Binding a loop-rich surface of a DinB family protein

A phenylalanine on a loop, next to an aspartate, stood out at this site on a DinB family protein from Chitinophagaceae. Around it lay loops bearing prolines and other small side chains, and a stretch of helix offering an arginine and a second phenylalanine. No binder described here was made or tested, so all structures and binding effects are predictions.

Target sequence: MKITQLIAAHLQEAFEGNNWSDVNVKDTLDGITFRQATHVTNASPNTIAALLYHMTFYNKAIKQRLQGIEPEISAANGFDLQPITSEHDWVQLKKNAFDTVNELASAIRDFPDERLPEESPVGKGSFYKKLQGVIEHNYYHLGQIVILKNLIKKSQVD

Starting minibinder, 91 residues: HYQPSPQEDAEQIAYARQVLTKMARELGVGEDEVDRLVGLMQQDTPEAHEALLARVQELIPKLKNSEIIRLGYRLAQIIAIRKVDAEAARQ

Folding the sequences together gives this model.
Amino acid sequence: MKITQLIAAHLQEAFEGNNWSDVNVKDTLDGITFRQATHVTNASPNTIAALLYHMTFYNKAIKQRLQGIEPEISAANGFDLQPITSEHDWVQLKKNAFDTVNELASAIRDFPDERLPEESPVGKGSFYKKLQGVIEHNYYHLGQIVILKNLIKKSQVD
Amino acid sequence: HYQPSPQEDAEQIAYARQVLTKMARELGVGEDEVDRLVGLMQQDTPEAHEALLARVQELIPKLKNSEIIRLGYRLAQIIAIRKVDAEAARQ
Repeated sequence: MKITQLIAAHLQEAFEGNNWSDVNVKDTLDGITFRQATHVTNASPNTIAALLYHMTFYNKAIKQRLQGIEPEISAANGFDLQPITSEHDWVQLKKNAFDTVNELASAIRDFPDERLPEESPVGKGSFYKKLQGVIEHNYYHLGQIVILKNLIKKSQVD
Repeated sequence: HYQPSPQEDAEQIAYARQVLTKMARELGVGEDEVDRLVGLMQQDTPEAHEALLARVQELIPKLKNSEIIRLGYRLAQIIAIRKVDAEAARQ
């Protein structure tokens, strides 16, 4: 069994299926409307939509690094989501998020296990460290999305 | 069916004013431009919200501070939703 297969499966569990956190992106976003996804709360300067976009930005960046392409990371740092003003816009953002993580998972599965300890060309740290980092990054922001969802749901009840 | 409270609306407006001021300061724009932008924010028409959104989006690419850039995009989202809400209220 390849280590990269285990890493890819671990990443995909954050988005769909069972994992140790008992939360995934698909189930968390189920039933969230574009108005809820774009609502700004007192808890964070970020919305659910902005966080999903930011996660997608870095999933794409890591995929590019595995393919030998240096990603462009501007001063916006993946927070340059254009306004979401319809359910269609929101559906497209979600589709792009899932397409991107699955493309990253495929790139991880194709990456040679032997290269995991190698220092990546751009940063300090191994490819293995960067891949674990992207999984951590997705779970960190998923946790923020869960909190925002709970706050938004409580506001509607109250 | 989500509807924010009047306090949440007031906080979003105050936040928007703060972000507009930071953006204008970073770009060196005068207080008359800031006053105009705040005035558009306070108007309750889709046309005013559209004009403000267009201006904010024009300014964001000129910023260099990552925190202000992020806040600018958040402001653009708030303004865009206010435009949608104002249009819905007219119908």

The binder met the target mainly through its fourth helix, from Ile69 against target Ala75 and Ala76 to Asp85 paired with target Arg35. Binder Tyr2, Glu11 and Gln12 added contacts from near the N-terminus. Each variant was made from the incumbent, the best design up to that point, and all substitutions refer to the binder.

1. In the computational screen, E8Q with Y73V was predicted to weaken binding greatly. Binder Glu8, on helix 1, had only grazed target His39 and Ser155, while Tyr73, on helix 4, had rested against target Asp80. The variant could not be placed reliably on the target. Valine may have been too short to replace the ring, but the two effects were not separated.

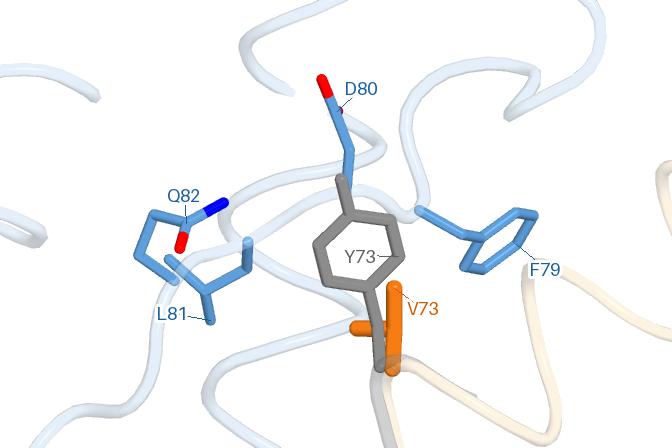
Y73V is overlaid on the earlier pose near target Phe79 and Asp80, with the old side chain gray, the new one orange and target residues blue. The close-ups each come from a single predicted structure, whose polar contacts are dashed; the text counts only contacts that most of the models share.

2. Taken together, Y2F and R74E appeared to disfavor modelled binding strongly. The binder's loop residue Tyr2 had hydrogen-bonded to target His39 and touched Ile152 and Gln156. Binder Arg74, on helix 4, had lain against target Val40 and Pro45, donating a hydrogen bond to the proline's backbone. No dependable complex emerged. Phenylalanine lacks the hydroxyl and glutamate cannot donate to a carbonyl, so either loss could have mattered.

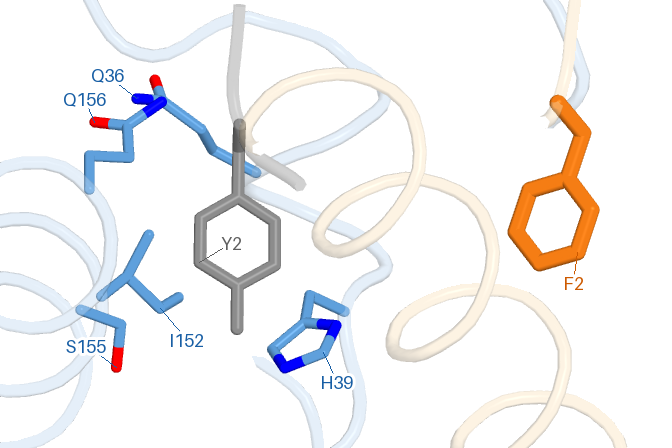
Y2F is overlaid on the earlier pose near target His39, Ile152 and Gln156.

3. In terms of predicted binding, Y2N with R74L made the binder far inferior to the incumbent. Its placement was again uncertain. Asparagine removed the ring that had met target His39, and leucine offered no side-chain donor for the backbone of target Pro45, leaving two plausible causes.

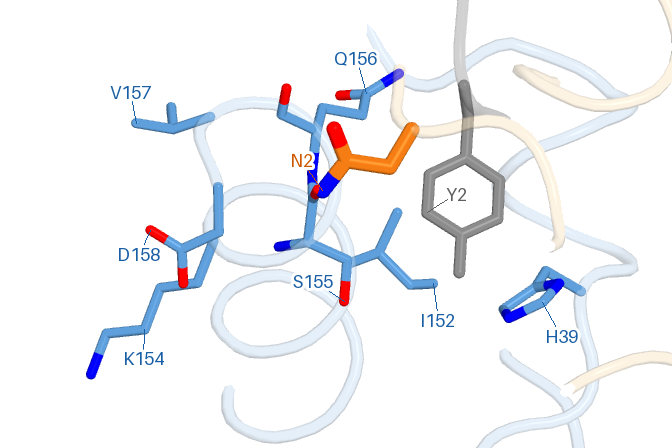
Y2N is overlaid on the earlier pose beside target His39, Ile152 and Gln156.

4. Versus the incumbent, P4R was predicted to bind better, and it was carried forward. Neither proline nor arginine at this loop position touched the target steadily. Elsewhere, binder Tyr2 left target Gln156, and binder Glu11 lost its hydrogen bond to target Asn42. The contacts did not explain the gain.

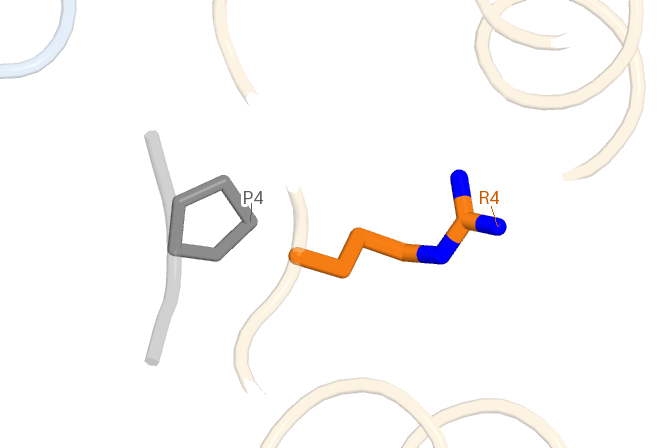
P4R is shown with the old binder overlaid on the new pose and no target residue close enough to draw.

5. The screen predicted that E50Q would weaken binding sharply. Binder Glu50, on helix 3, had no lasting target contact, yet removing its charge left no reliable bound arrangement. A role within the binder's own fold was conceivable, but the interface offered no explanation.

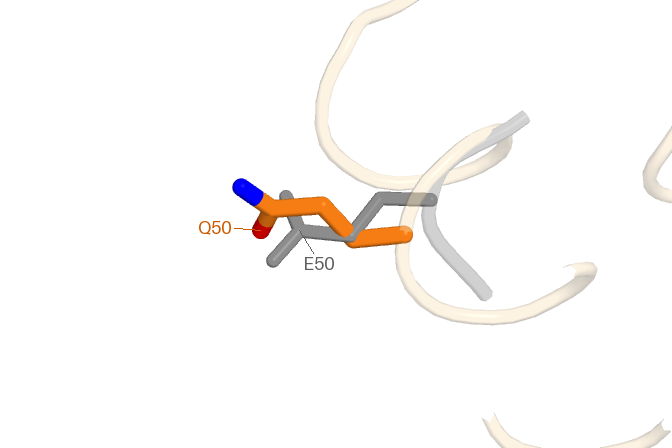
E50Q is overlaid on the earlier pose, with no target residue near enough to draw.

6. As a pair, R70T and Y73R appeared to disfavor computed binding heavily. On helix 4, Arg70 had leaned on target Phe79, whereas the shorter threonine only brushed Phe79 and Asn46. Arginine at binder position 73 still met target Asp80. Uncovering the phenylalanine may have contributed, though the pair could not establish that.

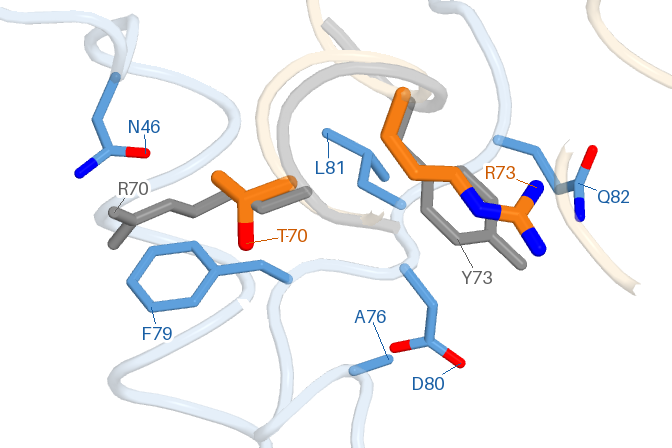
R70T and Y73R are shown near target Asn46, Phe79 and Asp80.

7. For binding the target, R70L with A76D was expected to leave the binder far inferior to the incumbent. Binder Arg70 had covered target Phe79, and binder Ala76, also on helix 4, had just reached target Pro83. No trustworthy pose resulted. Either losing the long arginine or setting a charge beside the proline could have been responsible.

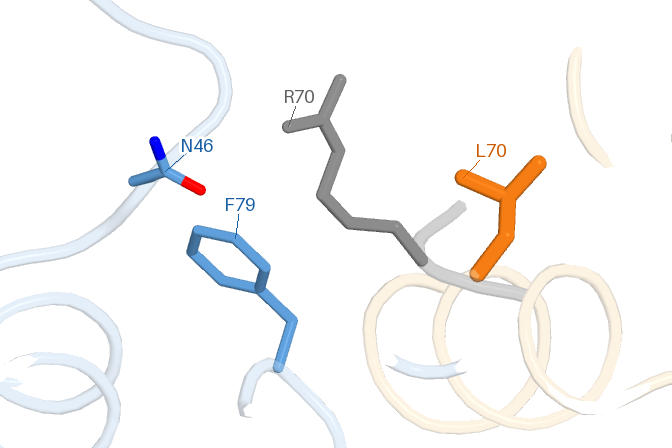
R70L is overlaid on the earlier pose near target Asn46 and Phe79.

8. Against the incumbent, D85A was predicted to bind far worse. Binder Asp85, late in helix 4, had formed a salt bridge with target Arg35, while alanine made no steady contact. Since this was the only substitution, the charge pair was probably an important anchor.

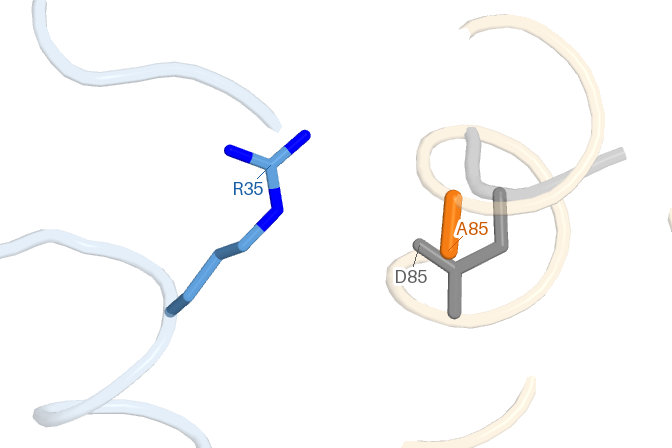
D85A is shown with target Arg35.

9. In the screen, A80Y was predicted to weaken binding greatly. Binder Ala80, on helix 4, had sat against target Pro83. Tyrosine kept that contact, reached target Thr85 and hydrogen-bonded to its backbone, but binder Val84 lost its own contact with Thr85. The ring probably crowded a closely fitting spot, despite the added bond.

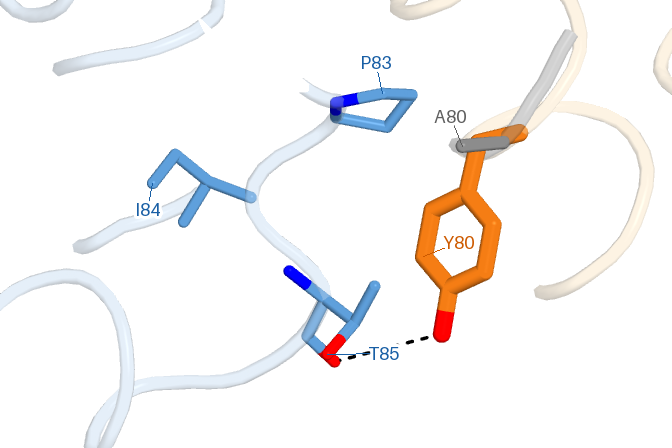
A80Y is shown beside target Pro83, Ile84 and Thr85.

10. Taken on its own, Y73R appeared to disfavor predicted binding strongly. Like tyrosine, arginine lay against target Asp80, but no salt bridge appeared. Binder Gln57 gained a hydrogen bond to target Gln82, and binder Arg70 reached target Pro45, without compensating. Tyrosine's shape may have mattered more than complementary charge, and this substitution could have sufficed for the decline in variant 6.

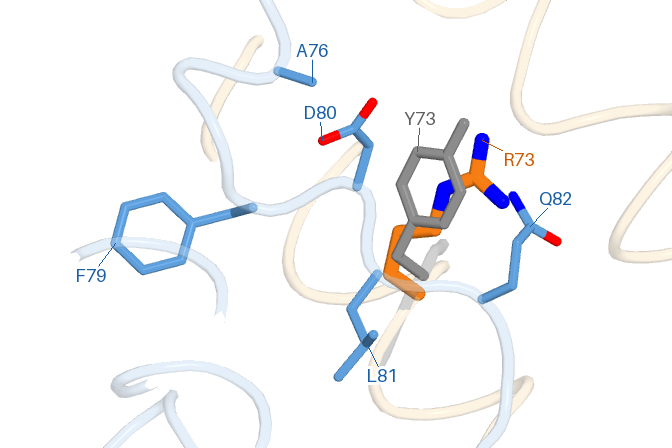
Y73R is shown near target Phe79, Asp80 and Gln82.

11. In terms of modelled binding, Y2Q with R74H made the binder far inferior to the incumbent. By now binder Tyr2 only skimmed target Arg35, while binder Arg74 still lay on target Val40 and Pro45. The variant found no convincing pose. A poorly fitting histidine ring was a reasonable suspect, but Tyr2 had again changed alongside it.

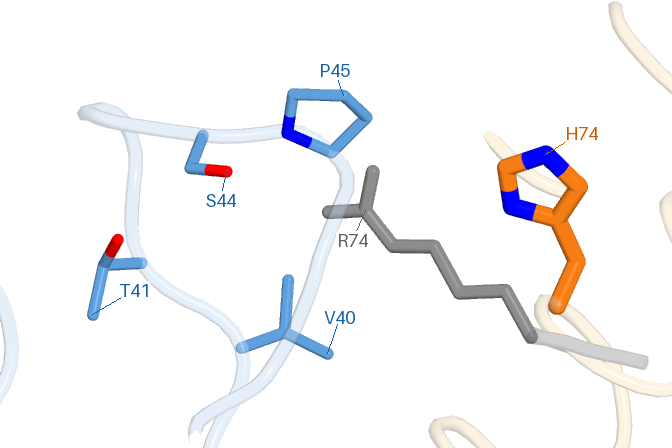
R74H is overlaid on the earlier pose near target Val40 and Pro45.

12. Compared with the incumbent, Y73F was predicted to bind far worse. Merely removing the hydroxyl from the ring beside target Asp80 left the complex uncertain. This suggested that the polar tip mattered as well as the ring, although no specific hydrogen bond had been identified for it.

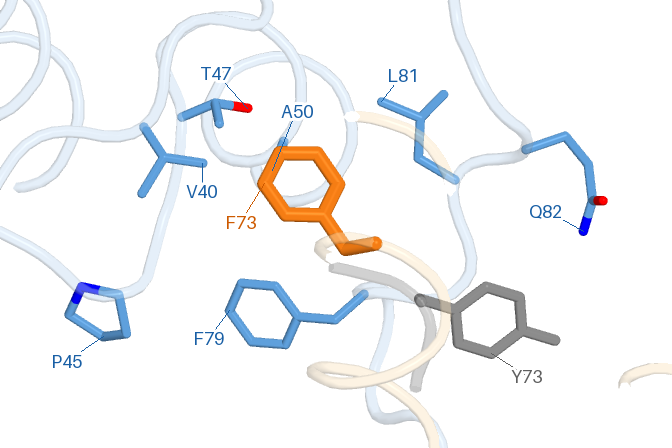
Y73F is overlaid on the earlier pose among target Pro45, Thr47, Phe79 and Leu81.

13. In the screen, S66F was predicted to leave binding about unchanged, and it was not kept. Binder Ser66, early in helix 4, had hardly met target Ala75. Phenylalanine spread over target Ala76, Asn77 and Phe79, and binder Tyr2 settled against target Arg35. Extra contact at this edge apparently added little.

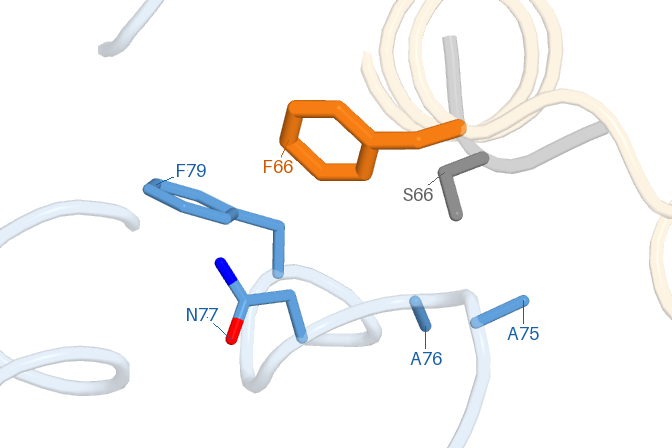
S66F is shown with target Ala75, Ala76, Asn77 and Phe79.

14. Together, Y73R and A76I appeared to disfavor computed binding severely. Arginine remained against target Asp80, and isoleucine met target Pro83 more fully than alanine had. However, binder Gln77 lost that proline, and binder Ile69 left target Ala75 and Ala76. The added bulk did not rescue Y73R and may have shifted the helix.

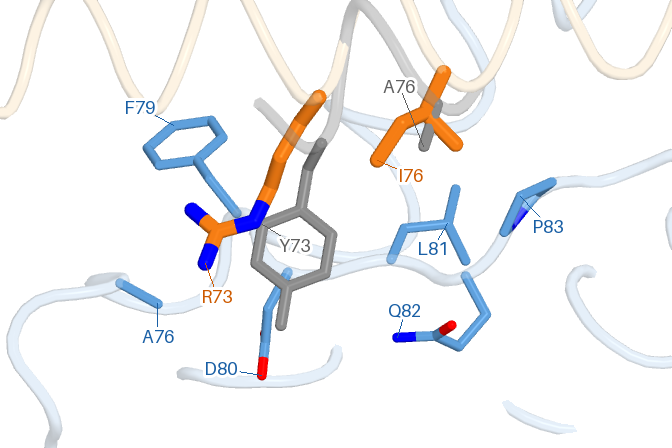
Y73R and A76I are shown near target Phe79, Asp80 and Pro83.

15. For predicted binding, K64V with I69K left the binder roughly on par with the incumbent, which stayed. Binder loop position 64 grazed target Ala75 before and after. Lys69 covered target Ala75 and Ala76 as isoleucine had, presumably using its hydrocarbon stem. New contacts from binder Ser66 to target Ala75 and binder Tyr73 to target Phe79 brought no clear advantage.

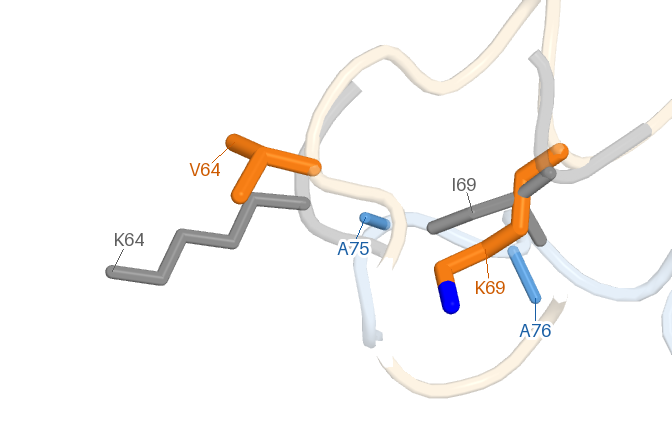
I69K and K64V are shown beside target Ala75 and Ala76.

16. Versus the incumbent, R74N with V84T was predicted to bind better, and both were carried forward. Asn74 stayed against target Val40 and exchanged packing on Pro45 for a hydrogen bond to its backbone, one that arginine had made at the start but no longer held. Thr84, on helix 4, touched target Thr85 less than valine had. Binder Tyr2, Tyr15 and Arg70 gained contacts with target Arg35, Val40 and Pro45, respectively. A compact donor may have let the helix seat better, but neither substitution was tried alone.

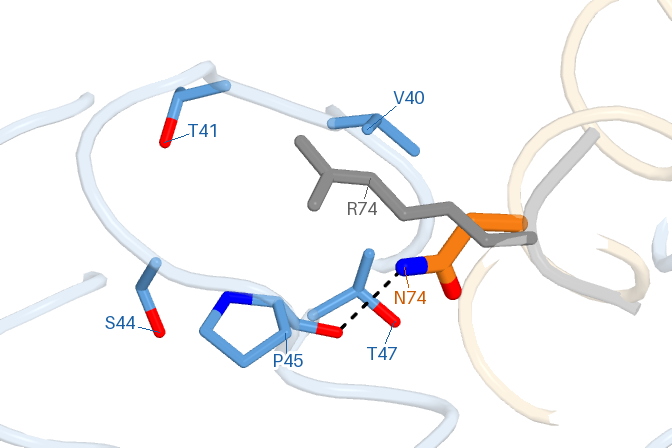
R74N is shown near target Val40, Pro45 and Thr47.

17. In the screen, L71Q with Q77N was predicted to strengthen binding, and this helix 4 pair joined the incumbent. Binder position 71 remained at the fringe of target Pro45. Asn77 preserved glutamine's contacts with target Thr38, Pro83 and Ile84, including the hydrogen bond to the Ile84 backbone. Binder Glu67 replaced Arg70 against target Pro45, and binder Ile81 reached target Thr85. The shorter amide perhaps drew the helix closer, though the credit belonged to the pair.

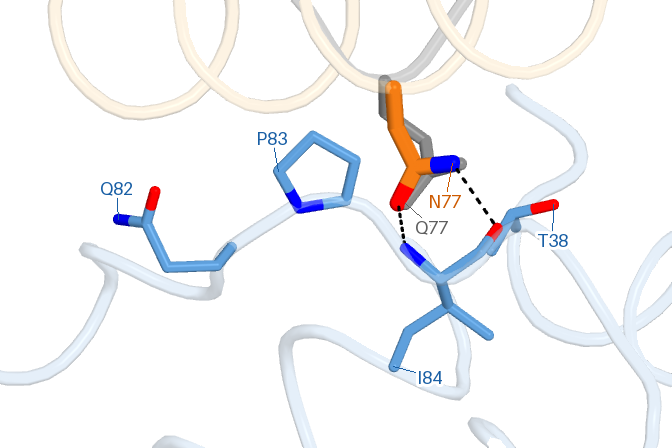
Q77N is shown with target Thr38, Pro83 and Ile84.

18. Taken together, L63W and I81W appeared to disfavor modelled binding strongly. Binder loop position 63 went from no steady contact to brushing target Ala75. On helix 4, Ile81 had fitted against target Phe34 and Thr85. Tryptophan kept target Thr85, added Arg35 and Thr38, and hydrogen-bonded to Thr38 and the Ile84 backbone, but lost Phe34. That lost hydrophobic fit may have outweighed the new bonds, although Trp63 could also have contributed.

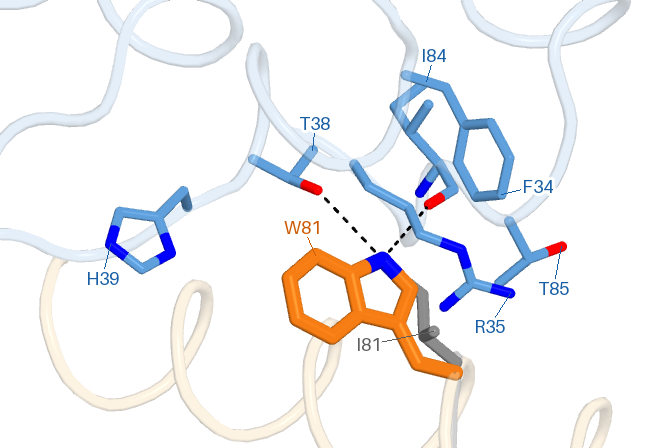
I81W is shown among target Phe34, Arg35, Thr38, Ile84 and Thr85.

The best design overall was variant 17, which carried P4R, L71Q, R74N, Q77N and V84T. It was predicted to bind far better than the start, with a confidently modelled interface.

Final sequence: HYQRSPQEDAEQIAYARQVLTKMARELGVGEDEVDRLVGLMQQDTPEAHEALLARVQELIPKLKNSEIIRQGYNLANIIAIRKTDAEAARQ

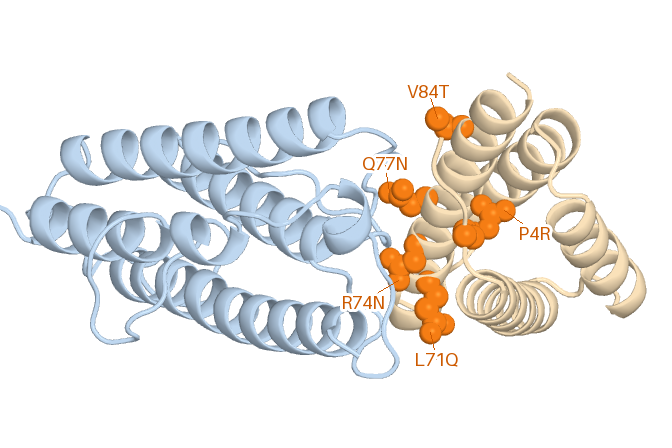
The final complex is shown with the target pale blue, the binder pale orange and side chains that differ from the start as orange spheres.

The predictions favored a binder that laid helix 4 closely along the target's loops. Single substitutions gave the clearest support for tyrosine at binder position 73 beside target Phe79 and Asp80, a small residue at 80 against target Pro83, and an acid at 85 facing target Arg35. Paired substitutions pointed, less certainly, to short amides at 74 and 77 bonding to the backbones of target Pro45 and Ile84, arginine at 70 over target Phe79, and a moderately sized hydrophobic residue at 81 against target Phe34. Binder Arg4 and Glu50 were also preferred, for reasons the contacts did not reveal.

Binder positions 64, 66 and 69 tolerated the changes tried. The predictions argued against removing the hydroxyl at 73 or putting arginine there, against neutralizing 85, and against large rings at 80 and possibly 81, even when those rings added contacts.